# Editing an antibody against a bacterial DUF1858 domain

The surface this antibody Fv covered on its target, a bacterial DUF1858 domain-containing protein, was mostly helical. It combined hydrophobic side chains with polar and charged ones and ran into a short loop of cysteines and glycines. All structures and binding outcomes described here were computed, and none was measured.

Target sequence: MEKEVITKNMVINDVIKKYPKTITVFSKFKVDACCGGGFSIEKTAGASGIDMNSLLTELNKVVAASGK

Starting design: VH: QVQLVQSGGEVKKPGASVKVSCKASGYTFTGYLISWVRQAPGQGLEWMGWIDPKSGETNYEQKFQGRVTMTTDTSTGTAYMELRSLTSDDTAVYYCARGHGFGLFPKLSGVLGVWGQGTTVTVSS VL: DIQLTQSPDSLAVSLGERATINCKSSQSLFDEDFDLNFLAWYQQKPGQPPKLLIYWASILHSGVPDRFSGSGSGTDFTLTISSLQAEDVAVYYCQQSFNSPYTFGGGTKVDIK

The predicted pose of the binder on its target:
Amino acid sequence: MEKEVITKNMVINDVIKKYPKTITVFSKFKVDACCGGGFSIEKTAGASGIDMNSLLTELNKVVAASGK
Amino acid sequence: QVQLVQSGGEVKKPGASVKVSCKASGYTFTGYLISWVRQAPGQGLEWMGWIDPKSGETNYEQKFQGRVTMTTDTSTGTAYMELRSLTSDDTAVYYCARGHGFGLFPKLSGVLGVWGQGTTVTVSS
Amino acid sequence: DIQLTQSPDSLAVSLGERATINCKSSQSLFDEDFDLNFLAWYQQKPGQPPKLLIYWASILHSGVPDRFSGSGSGTDFTLTISSLQAEDVAVYYCQQSFNSPYTFGGGTKVDIK
């Protein structure tokens, strides 16, 4: 498995602030419906029934592509 | 369901103030900016400003600076817009709207995905 | 302030035909950090609040029919209705959220010819 820069316990808004290009991944997975990004990836995605592994994989791909 | 419900229409005289309420439900109120937009009869949309309900920070369009005050009550999930020193040019429908997306980034929150039903304010002598 | 100029001011299109609305920005709406253009399109019918159709220039909002599409980048943007339906008679507005104040275009009225 690829080493993760973005982990499930990170707060969504902090991730976007550091890695703006991650916003399209969060939008694609519909994690913006309830909470404005104020909670962790795990809490928000878990409550919404989103595939956590797929979400984290895509987030880390975007971060890696953005120049590490 | 995500919903914004506004207070009823008002008739005011020139020089008065109006305070419009916007009751939010179905989401985490403090997670999103609330914008106010108005529309004069037969005219286009005019952005007035936003408020961050978590911090109380506001950003007003320059034309309204000094005449508008936006506030929130997080215990009731309600946003307020007060416009002072009314003139007939302030006759309009006033909308509240919640940003679409992640919530406290102005660029991401400037997209207005959920709208209130509008509040008609008529200013006449 | 960023000005948005819509064209045309009004447009009459036969039912089932293509409608094209343009929005030109006085400044680029492209943000390098997000890799997005901060331009949205709204539909407004009489007596109703605006309804979001398209955001980030080209992303279709949930529940919006796929006959609506957005394109463009930088300063030049287009809303397309591929096959006009009766319920599409409305005024359409572009809006930028690149910089405060978050200005709207002047609107384009779409009618059936």

Binder residues carry H: or L: for the heavy or light chain, numbered sequentially along each, and unprefixed residues belong to the target. Each step was made on the parent, meaning the best design up to that point.

## Step 1: H:Phe102→Trp

H:Phe102, in CDR-H3, lay against Ile12, Ile16, Ile23, Phe26, Val31, Asp32, Gly36 and Gly37. Introducing tryptophan gave looser predicted binding, and the parent stayed. The new ring reached only Ile16, Ile23 and Ala33, and CDR-H1 lost hydrogen bonds to the target backbone. The indole was probably too bulky for this hydrophobic pocket.

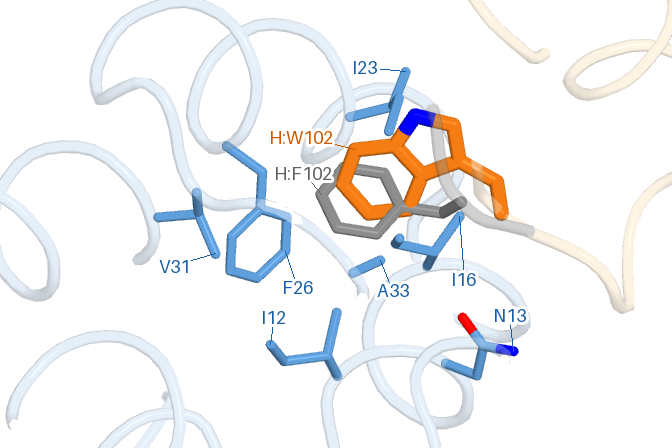
H:Phe102→Trp near Ile12, Ile16, Ile23 and Phe26, with the old side chain gray, the new one orange and target residues blue. Here and below, any dashes link polar atoms that lie close in one sampled model; only those that persist from model to model count as bonds in the text.

## Step 2: L:Glu32→Tyr

L:Glu32, in CDR-L1, hydrogen-bonded through its backbone to Lys21. Tyrosine appeared detrimental to modelled binding and was dropped. The bond survived, so the contacts did not explain the result, though losing negative charge near a lysine may have mattered.

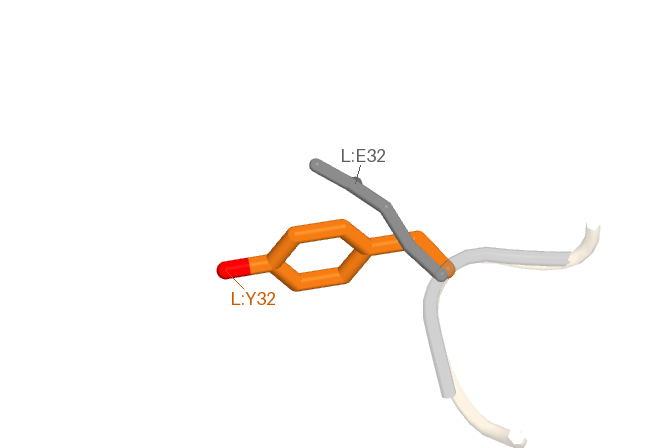
L:Glu32→Tyr, with no target residue close enough to be drawn.

## Step 3: L:Trp56→Ser

L:Trp56, in CDR-L2, covered Ile23, Thr24 and Ser27. With serine, the predicted binding outlook was strongly negative, and the edit was discarded. The complex could no longer be modelled reliably. A small polar side chain presumably could not replace a broad ring lying across the helix.

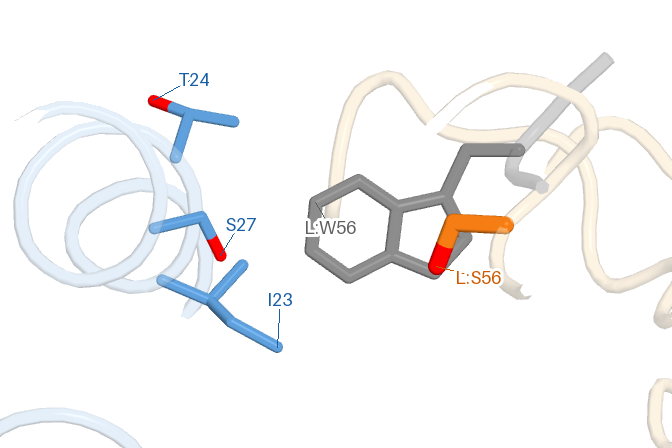
L:Trp56→Ser beside Ile23, Thr24 and Ser27.

## Step 4: L:Tyr55→Trp

The framework residue L:Tyr55 hydrogen-bonded to Ser27. Computed against the parent, tryptophan was negative for binding and was not kept. It only grazed Ser27, and the backbone bond between H:Thr28 and Cys34 also disappeared. The indole probably could not stand in for the tyrosine hydroxyl.

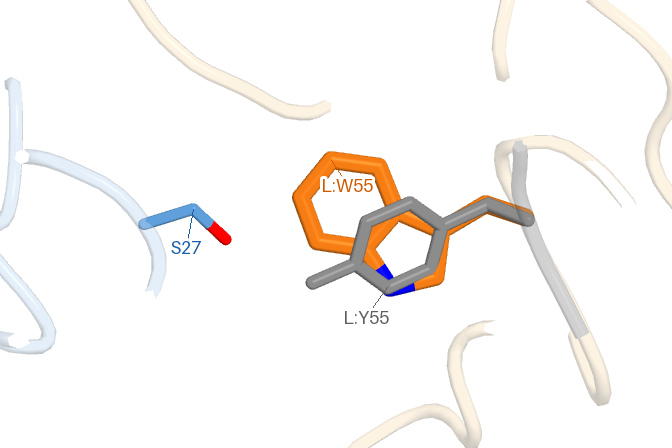
L:Tyr55→Trp beside Ser27.

## Step 5: H:Thr28→Asn, H:Arg98→Gly and H:Phe102→Ala

H:Thr28 bonded to the Cys34 backbone and rested on Cys35, H:Arg98 brushed Ala33, and H:Phe102 filled the pocket. The predicted effect of the three edits was highly unfavorable, and none was retained. H:Asn28 only skimmed Cys35, H:Gly98 made no lasting contact, and H:Ala102 touched just Ala33. H:Tyr32 also lost hydrogen bonds. Emptying the pocket was a plausible cause, but it was not tested alone.

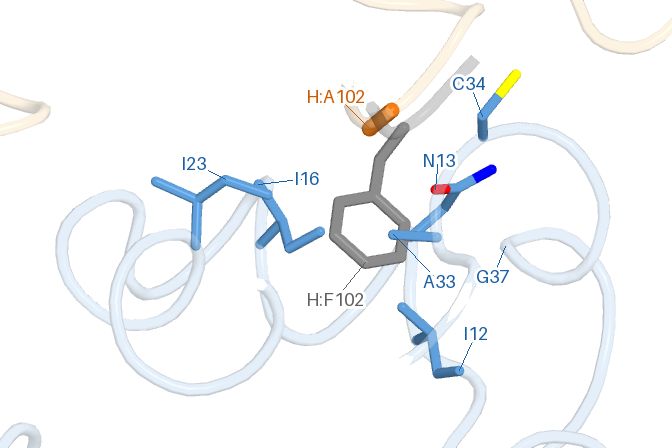
H:Phe102→Ala near Ile12, Ile16, Ile23 and Ala33.

## Step 6: H:Tyr32→Thr

H:Tyr32, in CDR-H1, lay along Cys34, Cys35 and Gly36 and hydrogen-bonded to their backbone and that of Asp32. Introducing threonine left predicted binding about steady, so the parent stayed. Threonine merely brushed Cys34, H:Thr28 lost its backbone bond, and H:Phe102 traded Val31 and Asp32 for Ala33. The tyrosine's hydrogen bonds apparently added little, perhaps because water satisfies an exposed backbone just as well.

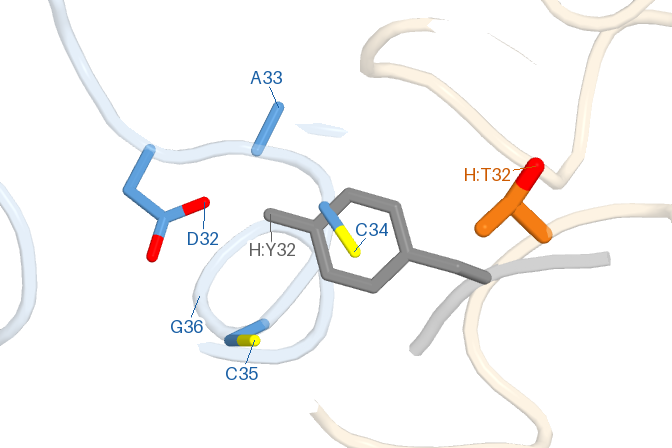
H:Tyr32→Thr beside the stretch from Asp32 to Gly36.

## Step 7: L:Phe34→Ile

L:Phe34, in CDR-L1, rested on Pro20 and Ile23. Isoleucine appeared severely detrimental to predicted binding and was rejected. No dependable placement of the binder emerged. Hydrophobicity alone seemed insufficient here, since a flat ring can stack against proline in a way a branched side chain cannot.

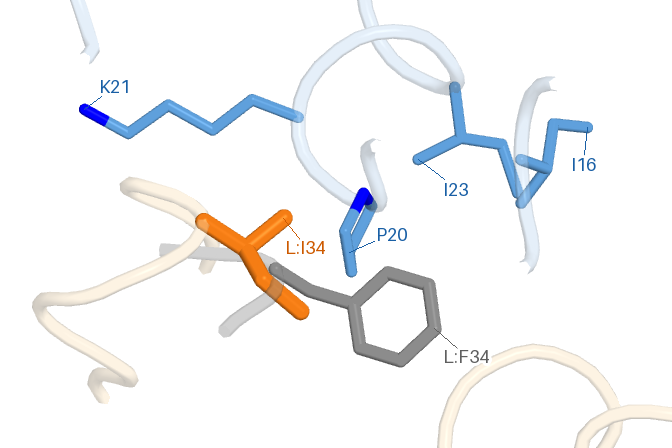
L:Phe34→Ile near Ile16, Pro20, Lys21 and Ile23.

## Step 8: H:Gly103→Pro

H:Gly103, in CDR-H3, made only glancing contact with Gly36. With proline, the computed binding outlook was positive, and this design became the parent. The ring settled against Gly36, although H:Thr28 lost its backbone-to-backbone bond with Cys34 and H:Tyr32 let go of Cys35. Proline probably added surface while stiffening the loop beside H:Phe102.

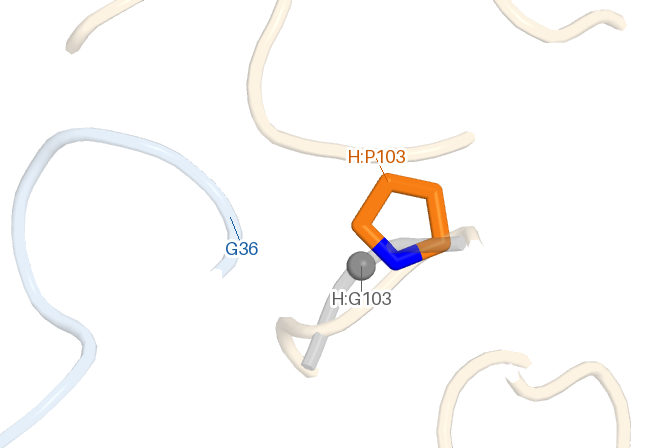
H:Gly103→Pro beside Gly36.

## Step 9: H:Gly31→Asn

H:Gly31, in CDR-H1, lightly touched Cys35 and Gly36. Relative to the parent, asparagine was computed to weaken binding and was left behind. It hydrogen-bonded to the Cys35 backbone and H:His100 gained a bond to Asp32, while H:Thr28 lost a remaining bond to Cys34. These contacts did not clearly account for the decline.

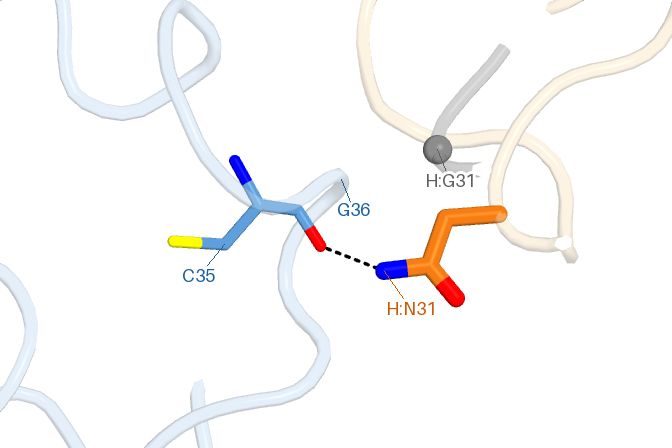
H:Gly31→Asn beside Cys35 and Gly36.

## Step 10: H:Leu108→Val

H:Leu108, in CDR-H3, leaned on Ile23. The predicted effect of valine was favorable, and it was carried forward. Valine kept the Ile23 contact, H:Phe102 made a contact with Phe26 that the parent lacked, and L:Asp33 lost a backbone bond to Lys21. The shorter side chain may have let the phenylalanine seat more fully.

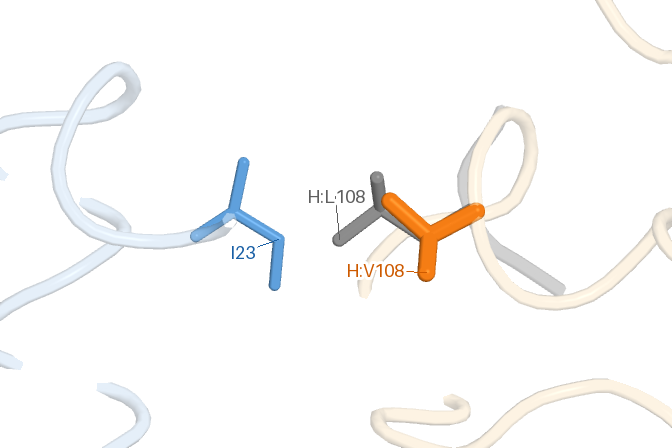
H:Leu108→Val beside Ile23.

## Step 11: H:His100→Ser

H:His100, in CDR-H3, brushed Ser27 and Asp32. Introducing serine left modelled binding essentially unchanged, and the parent was retained. Only the faint Asp32 contact remained, suggesting that the imidazole had contributed little.

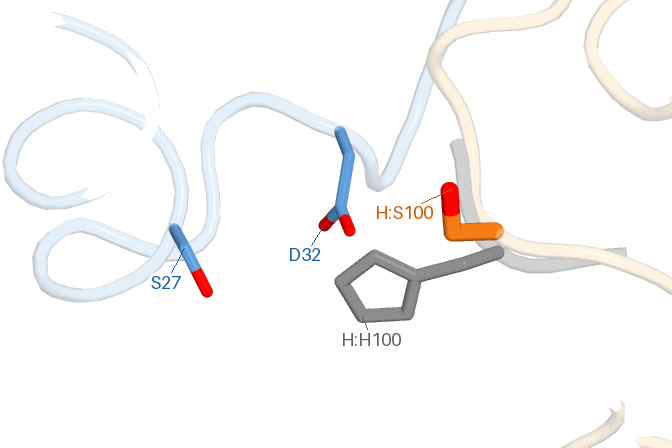
H:His100→Ser near Ser27 and Asp32.

## Step 12: H:Gly101→Asn, H:Phe102→Leu and L:Glu32→Pro

H:Gly101 grazed Asp32 and L:Glu32 grazed Lys21, while H:Phe102 contacted Ile12, Ile16, Ile23, Phe26, Asp32 and Gly37. Together the edits appeared very detrimental to predicted binding, and all were dropped. H:Asn101 and L:Pro32 kept the faint contacts, but H:Leu102 held only Ile16 and Asp32. H:Pro103 also left Gly36, and H:Phe105 left Asn13. An underfilled pocket was one possible reason, though the edits could not be separated.

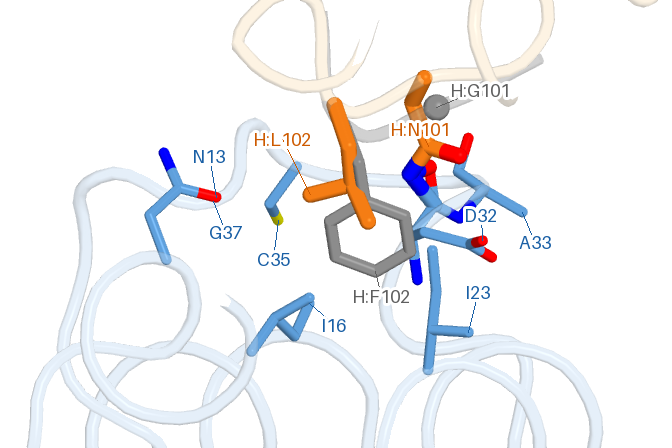
H:Phe102→Leu and H:Gly101→Asn near Ile16, Ile23, Asp32 and Ala33.

## Step 13: L:Phe34→Trp

L:Phe34 still sat on Pro20 and Ile23. With tryptophan, the modelled binding outlook was negative, so phenylalanine stayed. The larger ring kept both contacts and reached Ile16, but L:Asp33 came off Pro20. Tryptophan cost less than isoleucine had, suggesting a site that preferred an aromatic ring but had limited room.

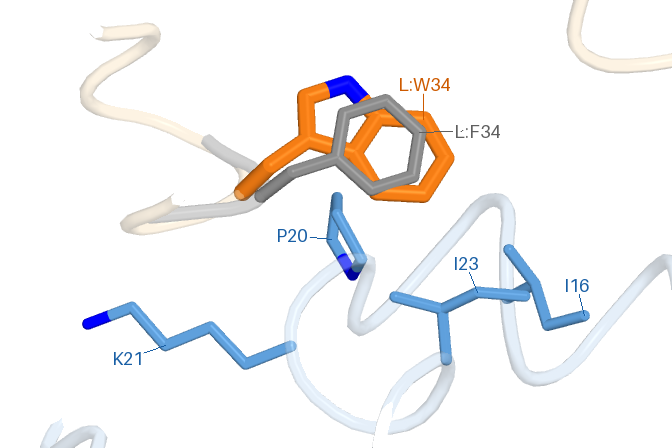
L:Phe34→Trp near Ile16, Pro20, Lys21 and Ile23.

## Step 14: H:Tyr32→Asp, H:Gly101→Pro and H:Phe105→Ile

In this parent, H:Tyr32 lay on Asp32 and Ala33 and bonded to the backbone from Asp32 to Cys34. H:Gly101 grazed Asp32, and H:Phe105 spanned Asn13, Ile16 and Lys17. The computed outcome was sharply negative for binding, and the parent stood. H:Asp32 and H:Pro101 only skimmed the target and H:Ile105 kept just Ile16, although L:Glu32 and L:Asp33 gained backbone bonds to Lys21. Lost aromatic surface, a charge near the target's Asp32 or a constrained loop could each have contributed.

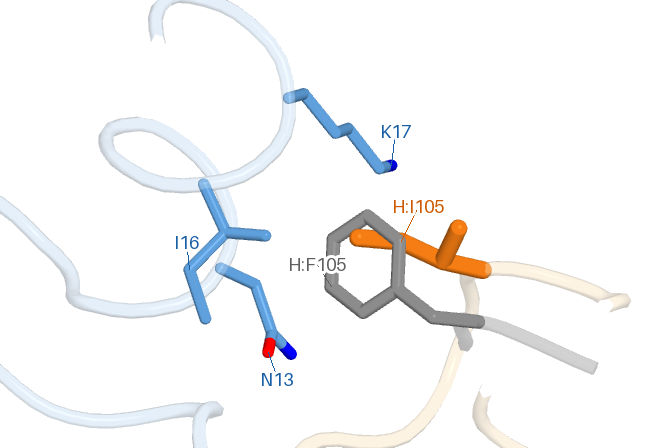
H:Phe105→Ile beside Asn13, Ile16 and Lys17.

## Step 15: H:Tyr32→Phe, H:Asp52→Asn and H:His100→Ser

H:Tyr32 still bonded to the backbone from Asp32 to Cys34, H:Asp52 in CDR-H2 had no consistent target contact, and H:His100 brushed Ser27 and Asp32. The predicted effect was favorable, and all three edits entered the parent. H:Phe32 rested on Ala33 and Cys34, H:Asn52 stayed off the target, and H:Ser100 grazed Asp32.

The unedited H:Gly101 now formed backbone-to-backbone hydrogen bonds with Asp32 and Gly36. Removing the tyrosine hydroxyl may have opened that backbone to CDR-H3. Serine alone had been neutral, but no single edit could be credited.

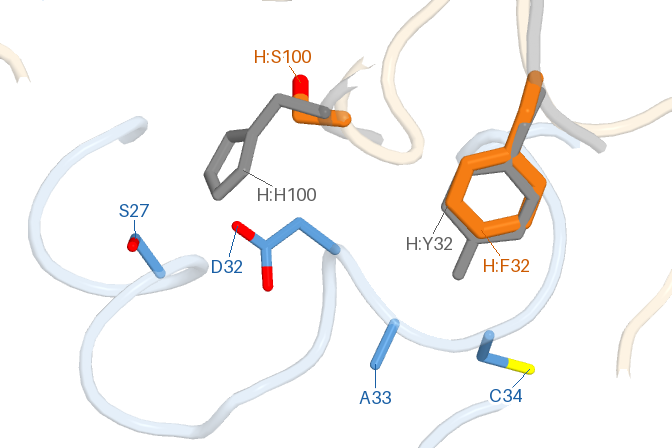
H:Tyr32→Phe and H:His100→Ser near Ser27, Asp32, Ala33 and Cys34.

## Step 16: H:Gly101→Gln

H:Gly101 held the backbone of Asp32 and Gly36. Introducing glutamine loosened predicted binding, and glycine was kept. H:Gln101 instead lay against Cys34 and bonded to its backbone, while H:Phe102 lost Val31 and Asp32. A side chain here probably prevented the close approach that glycine allowed, consistent with the earlier combinations containing asparagine or proline.

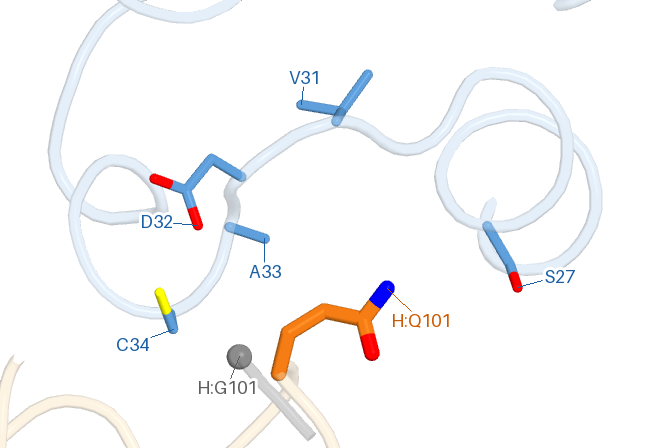
H:Gly101→Gln near Val31, Asp32, Ala33 and Cys34.

## The resulting design

The best design came from step 15 and carried H:Tyr32→Phe, H:Asp52→Asn, H:His100→Ser, H:Gly103→Pro and H:Leu108→Val, with the light chain unchanged. Its predicted binding was far better than that of the start, and its interface was modelled with confidence.

Final design: VH: QVQLVQSGGEVKKPGASVKVSCKASGYTFTGFLISWVRQAPGQGLEWMGWINPKSGETNYEQKFQGRVTMTTDTSTGTAYMELRSLTSDDTAVYYCARGSGFPLFPKVSGVLGVWGQGTTVTVSS VL: DIQLTQSPDSLAVSLGERATINCKSSQSLFDEDFDLNFLAWYQQKPGQPPKLLIYWASILHSGVPDRFSGSGSGTDFTLTISSLQAEDVAVYYCQQSFNSPYTFGGGTKVDIK

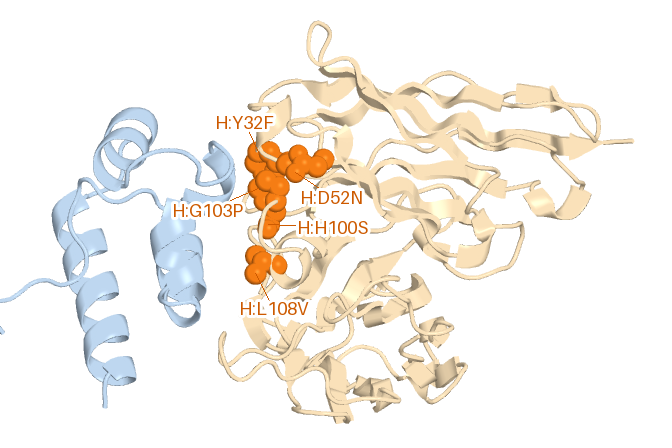
The whole final complex, with the target pale blue, the binder pale orange and side chains that differ from the start as orange spheres.

## What this target wants from a binder

The predictions favored aromatic rings of the right size on the helical surface. H:Phe102 filled the pocket formed by Ile12, Ile16, Ile23, Phe26 and Val31, L:Phe34 covered Pro20 and Ile23, and L:Trp56 lay across Ile23, Thr24 and Ser27. L:Tyr55 supplied a hydrogen bond to Ser27. H:Phe105 spanned Asn13, Ile16 and Lys17, though it was never edited alone.

Around these rings, the models favored a compact CDR-H3, with H:Gly101 bonding to the backbone of Asp32 and Gly36, H:Pro103 against Gly36, and the small hydrophobic H:Val108 on Ile23. H:32 and H:100 were more tolerant, and neither needed its original polar ring.

The predictions argued against enlarging H:Phe102, L:Phe34 or L:Tyr55 to tryptophan, stripping the ring from L:Phe34 or L:Trp56, swapping L:Glu32 for tyrosine, or adding a side chain at H:101. Extra hydrogen bonds to the cysteine loop were no assurance of better computed binding, and keeping the hydrophobic pocket well filled appeared to matter more.